The target is Tctex-1 from Oligohymenophorea: MENIEQEVCFQNLKEHVHTLSTQIIQEKIGKKQYNQNEAQNWTNQLCESILKELTKMNKNFKFIVNCLIMQRADCGLNMSGSCFWDNDVDGNVTIKWENQSMIVIINIFACGL

The starting nanobody, numbered sequentially along its chain, is: EVQLVESGGGLVQPGGSLRLSCAASGFHLGPGFAIGWVRRAPGKGEELVARIILYNGTTYYADSVKGRFTISADISKNTAYLQMNSLRVEDTAVYYCARMYVKSYGDWKYDIWGQGTLVTVSS

This is the structural model for those sequences.
């Protein structure tokens, strides 16, 4: 009932997934400035850390985590995705985080087991 | 309905102890959030007394209460606690618990508040 570990519908996890992912981004790179030599490593660390915490949170889903880090500029970015799945169970959440030097976008997809 | 309900306030002598509880209903105290205790005393603004980050247990304490207060959470009971020891008259305040989370730039936001519980420390 109030136990997110037993939840089987991703819609009911989205809030927790969003806030947890945002907190992990802030803790891992929140004080850093964009650095082209480090950015790829940061994406790897964020994906790993977020996946670890998601699988601890709930074991009823397969998770896919994608991370984009972009240096801040006055430019556009457009992203889309399409999923053929079970709309009652499966779902996704997109986290946008930023500081003064960079933008981080995390896409999380969850499919019920 | 989502709500936080505080309990455990009351009258206590200086040097005494109280344990405040903050029970959540209508939502889960989960790893994406933090719980904070904020107090408001007459003539003073609001002060964040303590905060616990739920997924890793990291705590923060205001300098005015360090070493005397301990925040904790029991996720399985959907409840957070504030153990207040060595209470002083200046700790007299209404204590509120709140659900907190982080947005960009490290800003903390408070989105669910309890009703408050009065703590009075006097001889």
């Amino acid at each position: 009932m109030e136990n997110i570990e037993q939840e089987v519908c991703f819609q009911n996890l989205k809030e927790h997934v969003h806030t947890l992912s945002t907190q992990i981004i802030q803790e891992k790179i929140g004080k850093k400035q964009y650095n082209q030599n480090e950015a790829q490593n940061w994406t790897n660390q964020l994906c790993e850390s977020i996946l670890k915490e998601l699988t601890k949170m709930n074991k009823n889903f397969k998770f896919i985590v994608n991370c984009l880090i972009m240096q801040r500029a006055d430019c556009g970015l457009n992203m889309s995705g399409s999923c053929f799945w079970d709309n009652d169970v499966d779902g996704n959440v997109t986290i946008k985080w930023e500081n003064q030097s960079m933008i981080v976008i995390i896409n999380i997809f969850a499919c019920g087991l | 309905e989502v709500q936080l309900v505080e309990s455990g306030g009351g009258l206590v002598q200086p040097g005494g102890s109280l344990r405040l509880s903050c029970a959540a209903s209508g939502f889960h105290l989960g790893p994406g959030f933090a719980i904070g205790w904020v107090r408001r005393a007459p003539g003073k603004g609001e002060e964040l007394v303590a905060r616990i980050i739920l997924y890793n247990g990291t705590t923060y304490y205001a300098d005015s209460v360090k070493g005397r207060f301990t925040i904790s959470a029991d996720i399985s009971k959907n409840t957070a606690y504030l153990q207040m020891n060595s209470l002083r008259v200046e700790d007299t305040a209404v204590y509120y618990c709140a659900r907190m989370y982080v947005k960009s730039y490290g800003d903390w936001k408070y989105d669910i508040w309890g009703q408050g519980t009065l703590v009075t420390v006097s001889s």

Every structure and outcome here is a computed prediction, and no binding has been measured.

## Trial 1: Y105T

The CDR3 swap Y105T ranks lower than the starting design, which remains the baseline. The binder's Tyr105 lies against target Glu98, Asn99 and Gln100, where a strand runs into a loop. Threonine keeps a hydroxyl but probably cannot cover this surface as an aromatic ring does. The variant has no reliable predicted placement, so its own contacts are unknown.

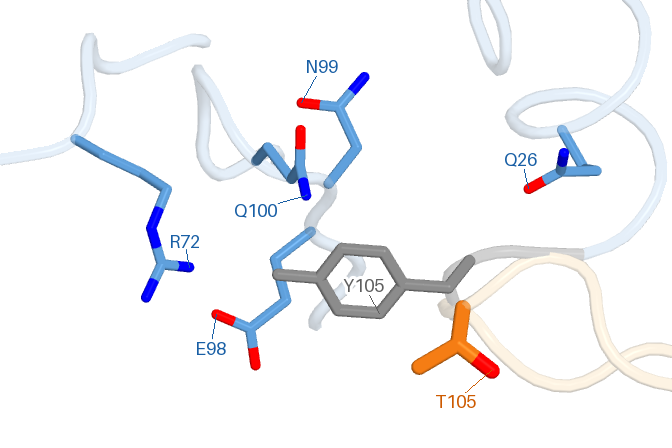
Y105T is laid onto the baseline pose near target Glu98, Asn99 and Gln100, with the old side chain gray, the new one orange and target residues blue. Throughout, dashed lines are the polar contacts of just the one model drawn; the text follows the consensus of the predictions, so the two can differ.

## Trial 2: H28Y, Y55F, Y105R

With H28Y, Y55F and Y105R, the modelled interface deteriorates sharply. In the baseline, binder His28 only grazes the target, while Tyr55 in CDR2 rests on target Leu20, Gln23, Ile24, Glu27 and Glu53 and hydrogen-bonds to Glu27. Phenylalanine cannot make that bond, and arginine removes the ring at 105. Either loss could matter, but no dependable complex emerges and the swaps cannot be separated.

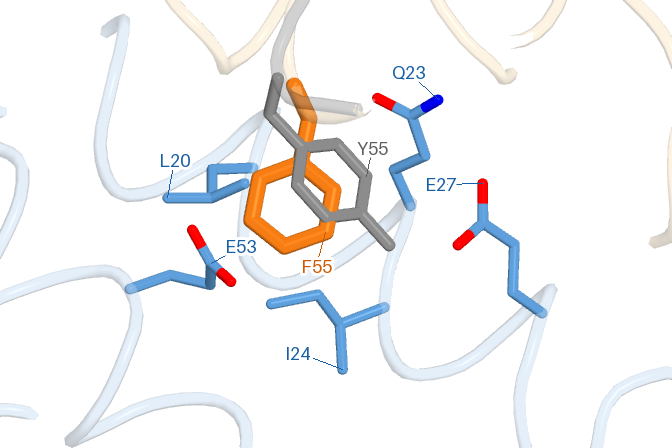
Y55F is superimposed on the baseline pose among target Leu20, Gln23, Ile24, Glu27 and Glu53.

## Trial 3: P31Y, Y55W, G106L

Together, P31Y, Y55W and G106L rank lower. The binder's Pro31 normally sits against hydrophobic target Ile4 and Met57, and its Gly106 backbone hydrogen-bonds to target Gln26. These swaps, like the one at Tyr55, add bulk where the chains already meet. Crowding is plausible, although the new arrangement is uncertain.

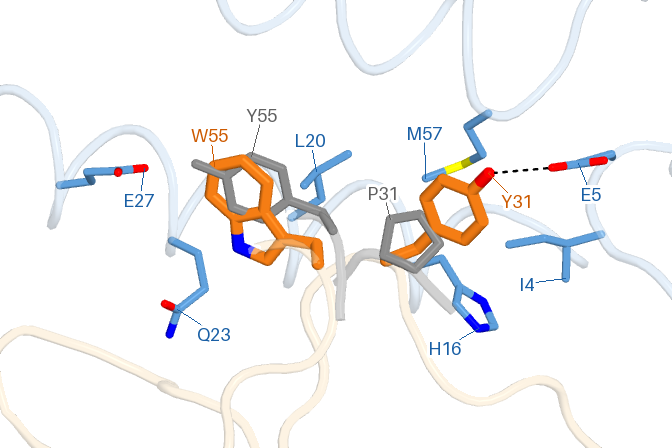
Y55W and P31Y are shown with target Ile4, Leu20, Gln23, Glu27 and Met57.

## Trial 4: G26A, P31W, Y55D

The variant carrying G26A, P31W and Y55D ranks far lower and finds no clear position on the target. Binder Gly26 has no steady contact to lose, making the other swaps likelier causes. Tryptophan is much larger than the proline it replaces, and aspartate at 55 would put a negative charge near target Glu27 and Glu53.

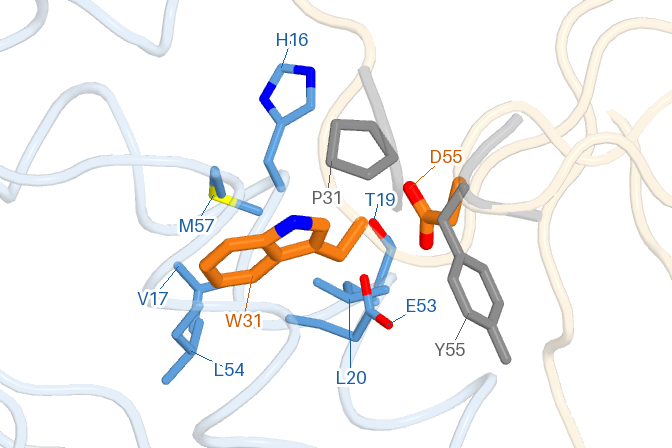
Y55D and P31W are overlaid on the baseline pose near target Leu20, Glu53 and Met57.

## Trial 5: R99Y

R99Y alone makes the modelled interface deteriorate severely. Arg99, in the binder's CDR3, forms a salt bridge with target Glu15, which also lies close to binder Asp111. A neutral tyrosine would remove the attraction and leave those acidic groups without a compensating charge. That is an inference from the baseline, since the variant cannot be placed reliably.

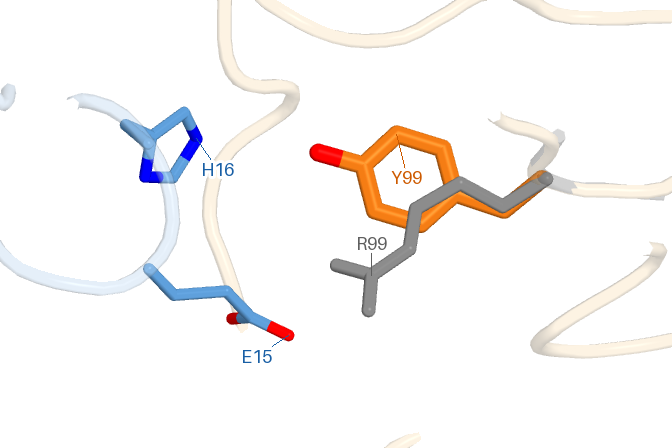
R99Y is set on the baseline pose beside target Glu15 and His16.

## Trial 6: G32T, F33R

The CDR1 pair G32T and F33R ranks far lower, with no trustworthy pose. Binder Gly32 hydrogen-bonds through its backbone to target Thr19, and binder Phe33 covers Glu15, His16 and Thr19 on the same target helix. A branched threonine may obstruct this close approach, while a flexible arginine may replace the flat ring poorly.

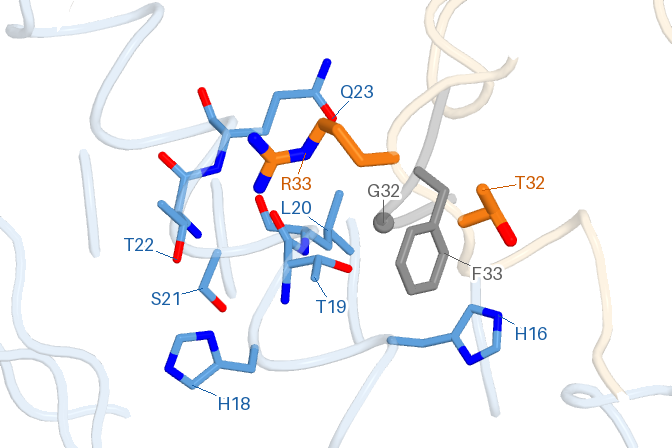
F33R and G32T are laid onto the baseline pose along target His16, Thr19, Leu20 and Gln23.

## Trial 7: F33I, Y105R

After F33I and Y105R, the modelled interface deteriorates greatly and the binder's position becomes uncertain. The binder gives up one ring against the target helix at Thr19 and another against target Glu98 to Gln100. Lost aromatic packing would fit the result for Y105T, though neither swap is isolated here.

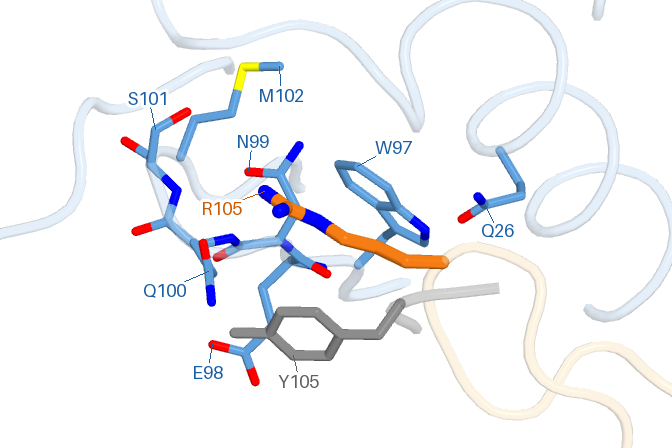
Y105R is overlaid on the baseline pose near target Trp97, Glu98, Asn99 and Gln100.

## Trial 8: G32S, Y55F, N56D

Combining G32S, Y55F and N56D gives a design that ranks far lower. Serine adds a side chain where the binder's backbone meets target Thr19. Phenylalanine removes the hydrogen bond to target Glu27, and binder Asn56, which skims that glutamate, becomes a like charge. Each could contribute, but there is no credible complex to tell them apart.

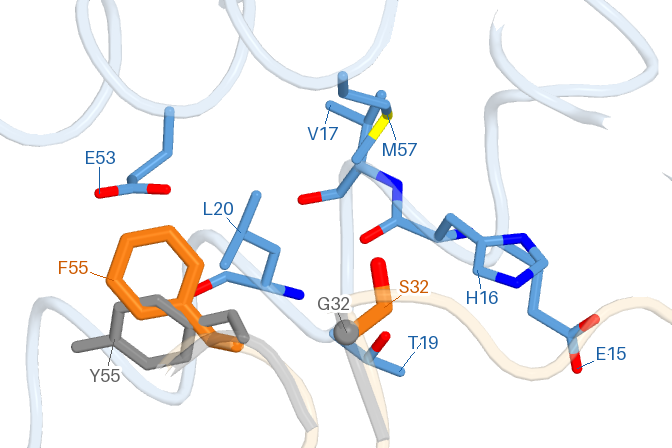
Y55F and G32S are placed on the baseline pose with target His16, Thr19, Leu20 and Glu53.

## Trial 9: G32M

G32M by itself ranks far lower, so the starting design is still the baseline. Having no side chain probably lets binder Gly32 bring its backbone close enough to bond with target Thr19. Methionine's contacts are uncertain, but it may crowd the helix or alter the loop's shape. The earlier threonine and serine variants fit this reading.

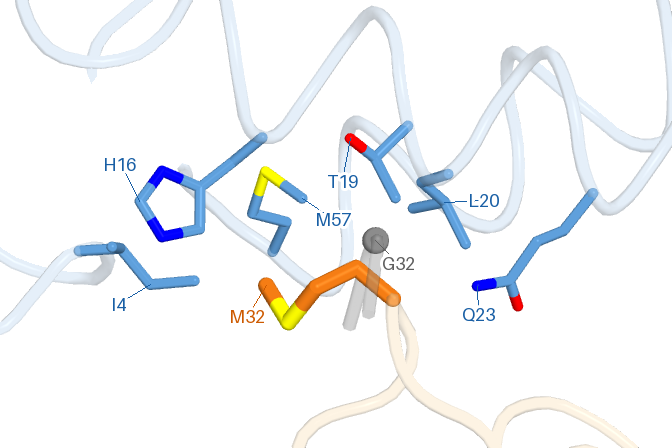
G32M is shown with target His16, Thr19, Leu20 and Gln23.

## Trial 10: T58K

T58K in CDR2 ranks far higher and becomes the baseline. Binder Thr58 has no steady target contact, whereas the lysine just reaches target Glu27. Elsewhere, binder Tyr105 gains packing against target Trp97, while the hydrogen bonds from binder Gly32 to target Thr19 and from binder Tyr55 to target Glu27 disappear.

A long, positive side chain plausibly suits the acidic surface around target Glu27. Still, so light a contact does not explain the size of the gain.

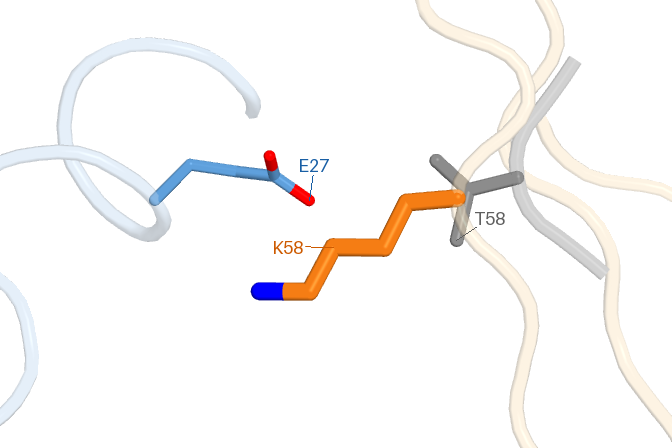
T58K is shown beside target Glu27.

## Trial 11: V102I, S104Q

With V102I and S104Q in CDR3, the modelled interface deteriorates sharply. Binder Val102 fits against target Thr22, Gln23 and Gln26, while binder Ser104 brushes Gln26 and the target strand from Lys96 to Glu98. Both replacements are larger, which suggests limited room between helix and strand, although no reliable pose confirms a clash.

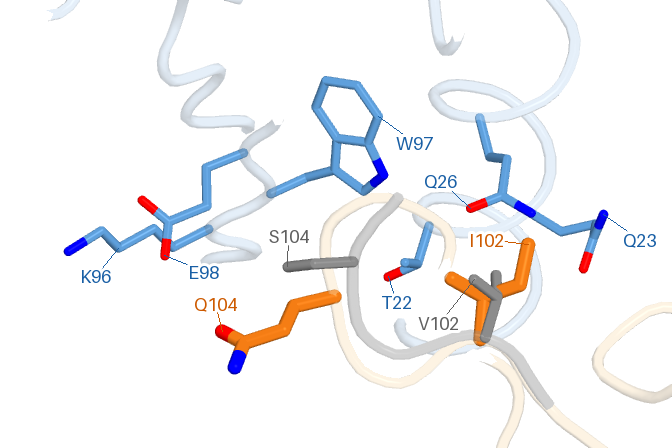
V102I and S104Q are superimposed on the baseline pose near target Thr22, Gln23, Gln26 and Glu98.

## Trial 12: H28T, I53L

The swaps H28T and I53L rank lower and are not kept. Binder His28 hydrogen-bonds to the backbone of target Met1, and threonine bonds to that of Glu2 instead. Leucine at 53 shifts its packing from target Gln23 to Glu27. Binder Val102 also leaves Gln23, while binder Gly32 and Phe33 regain contact with target Thr19 and His16, respectively. Uncovering Gln23 may be the cost, but the evidence is mixed.

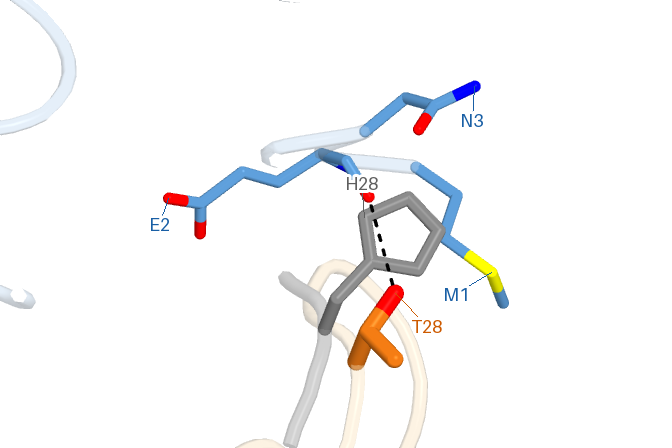
H28T is shown with target Met1, Glu2 and Asn3.

## Trial 13: Y55W

On its own, Y55W ranks far lower. Binder Tyr55 is nestled among target Leu20, Gln23, Ile24 and Glu53, and the tryptophan variant has no well-defined placement. The wider double ring probably fits this helical surface poorly, so being aromatic does not appear to be enough.

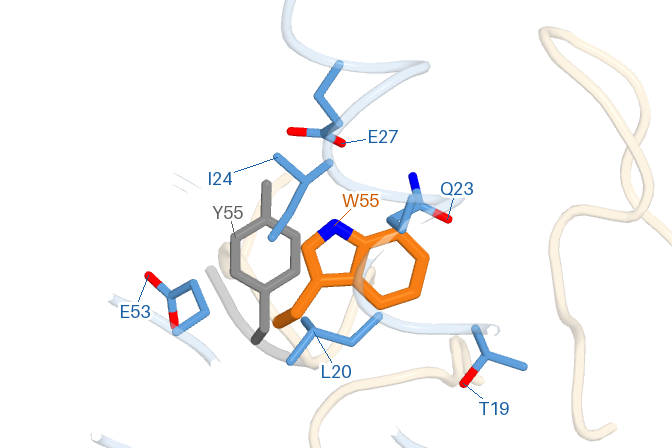
Y55W is laid onto the baseline pose among target Leu20, Gln23, Ile24, Glu27 and Glu53.

## Trial 14: K103M, S104M

When K103M and S104M are introduced, the modelled interface deteriorates severely. Binder Lys103 and Ser104 only skim the target around Lys96 and Trp97. Methionines remove a charge and a small hydroxyl, perhaps disturbing the loop that presents binder Tyr105. The faint original contacts and uncertain new pose leave the result largely unexplained.

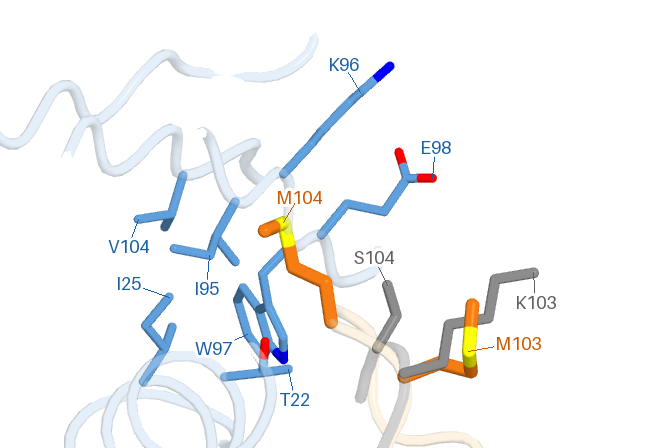
S104M and K103M are set on the baseline pose near target Thr22, Lys96, Trp97 and Glu98.

## Trial 15: G30S, F33Y

With G30S and F33Y, the modelled interface improves, and both join the baseline. Binder Gly30 only grazes target Ile4 and His16, whereas serine hydrogen-bonds to His16. Tyrosine at 33 keeps a ring against target Thr19 but no longer packs against Glu15, and binder Ile53 gains contact with target Glu27.

Both swaps add hydroxyls facing a polar stretch of helix, a plausible match. The new hydrogen bond is suggestive, but neither swap can take sole credit.

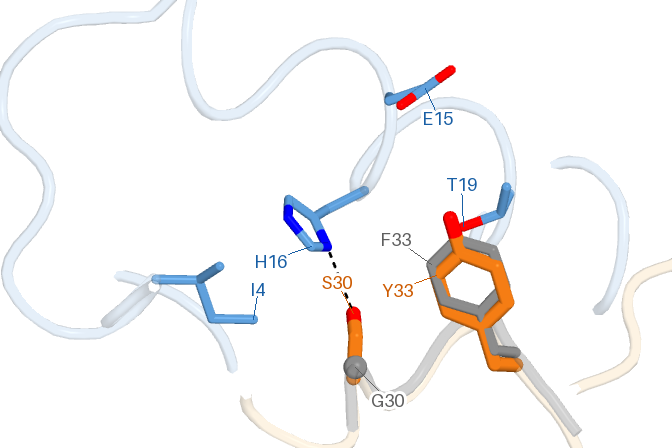
F33Y and G30S are shown with target Ile4, Glu15, His16 and Thr19.

## Trial 16: H28T

H28T alone ranks about level with the baseline, which keeps histidine. Threonine preserves the hydrogen bond to the backbone of target Glu2 but gives up packing against Met1 and Glu2, so that packing appears dispensable. This points toward I53L as the liability in trial 12, although the baseline has since changed.

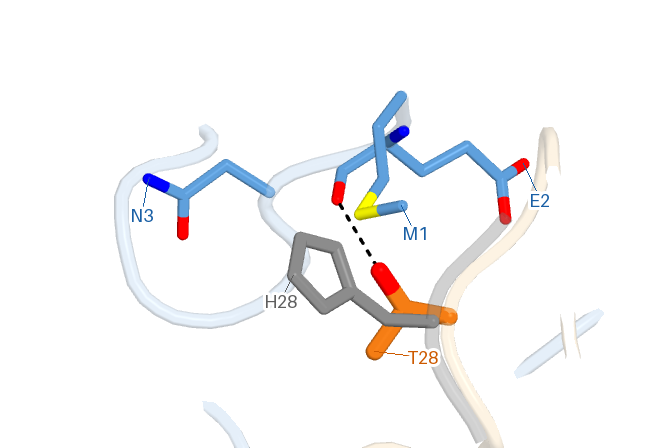
H28T appears beside target Met1, Glu2 and Asn3.

## Trial 17: G26F, Y55H, Y101A

The combination of G26F, Y55H and Y101A ranks higher and is carried forward as the baseline. Histidine at 55 stays against target Leu20, gives up tyrosine's packing with Gln23, Ile24 and Glu53, and now rests on and hydrogen-bonds to Glu27. Binder Phe26 only brushes target Met1, as glycine does, and alanine at 101 drops a faint contact with target Thr19.

Nearby, binder Asn56 gains a hydrogen bond to target Glu27, which loses its packing with binder Ile53 and a salt bridge that Lys58 makes in the preceding baseline. Binder Tyr105 adds hydrogen bonds to target Arg72 and Glu98. A compact polar ring may suit position 55, but the gain belongs to the swaps as a set.

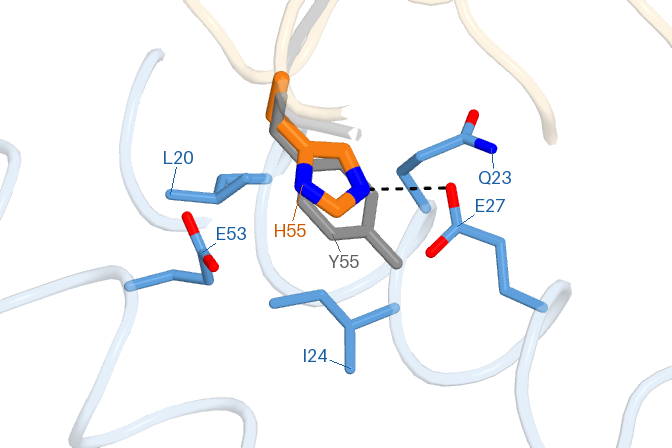
Y55H is shown among target Leu20, Gln23, Ile24, Glu27 and Glu53.

## Trial 18: Y33L, H55Y, R99Y

Y33L, H55Y and R99Y together rank far lower, without a dependable pose. Binder Tyr33 now hydrogen-bonds to target Glu15, which leucine's side chain cannot do, and restoring tyrosine at 55 may disturb the bonds around target Glu27. Binder Arg99 makes only slight contact with Glu15 here, but its charge may still matter, given the result of R99Y alone.

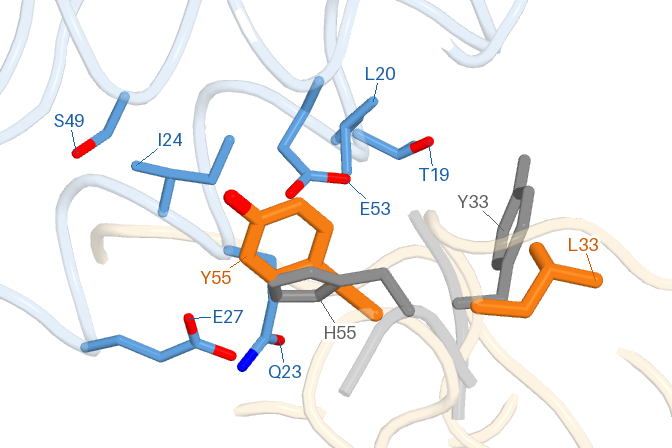
H55Y and Y33L are overlaid on the baseline pose near target Thr19, Leu20, Gln23 and Glu27.

## Trial 19: P31N, N56R, G106Y

Under P31N, N56R and G106Y, the modelled interface deteriorates greatly, and the baseline stands. Asparagine puts a polar group where proline meets target Ile4 and Met57. Arginine complements target Glu27 in charge but may be too long to reproduce the hydrogen bond from binder Asn56, and tyrosine adds bulk beside target Gln26. With the placement uncertain, the cause stays open.

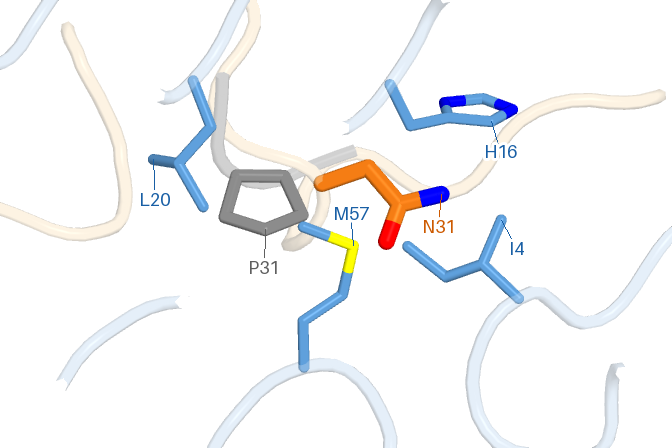
P31N is placed on the baseline pose with target Ile4, His16, Leu20 and Met57.

## The final design

The best design overall comes from trial 17: EVQLVESGGGLVQPGGSLRLSCAASFFHLSPGYAIGWVRRAPGKGEELVARIILHNGKTYYADSVKGRFTISADISKNTAYLQMNSLRVEDTAVYYCARMAVKSYGDWKYDIWGQGTLVTVSS

It carries G26F, G30S, F33Y, Y55H, T58K and Y101A, ranks far higher than the start, and has a confidently predicted interface.

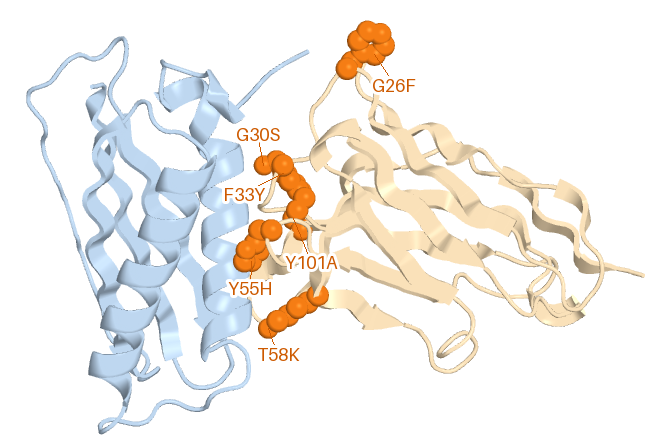
The whole final complex shows the target in pale blue and the binder in pale orange, with side chains that differ from the start as orange spheres.

## What the predictions favor

In the binder's CDR1, the predictions favor a small hydrogen-bonding residue at 30 for target His16, compact proline at 31 for Ile4 and Met57, glycine at 32, and an aromatic ring at 33 over Thr19, with tyrosine also reaching Glu15. Position 28 accepts histidine or threonine.

In CDR2, they favor hydrogen-bond donors and positive charge around target Glu27, supplied by binder His55, Asn56 and Lys58, with Ile53 covering target Gln23. Lys58 is the only gain traced to a single swap. In CDR3, they favor arginine at 99 near target Glu15, small residues at 102, 104 and 106, and tyrosine at 105 to lie along target Glu98 to Gln100 and bond with Arg72.

The clearest things to avoid, each tested alone, are methionine at binder position 32, tryptophan at 55, tyrosine at 99 and threonine at 105. Combined swaps argue more tentatively against acidic residues at 55 or 56, losing the ring at 33, replacing Pro31, and enlarging the small residues of CDR3.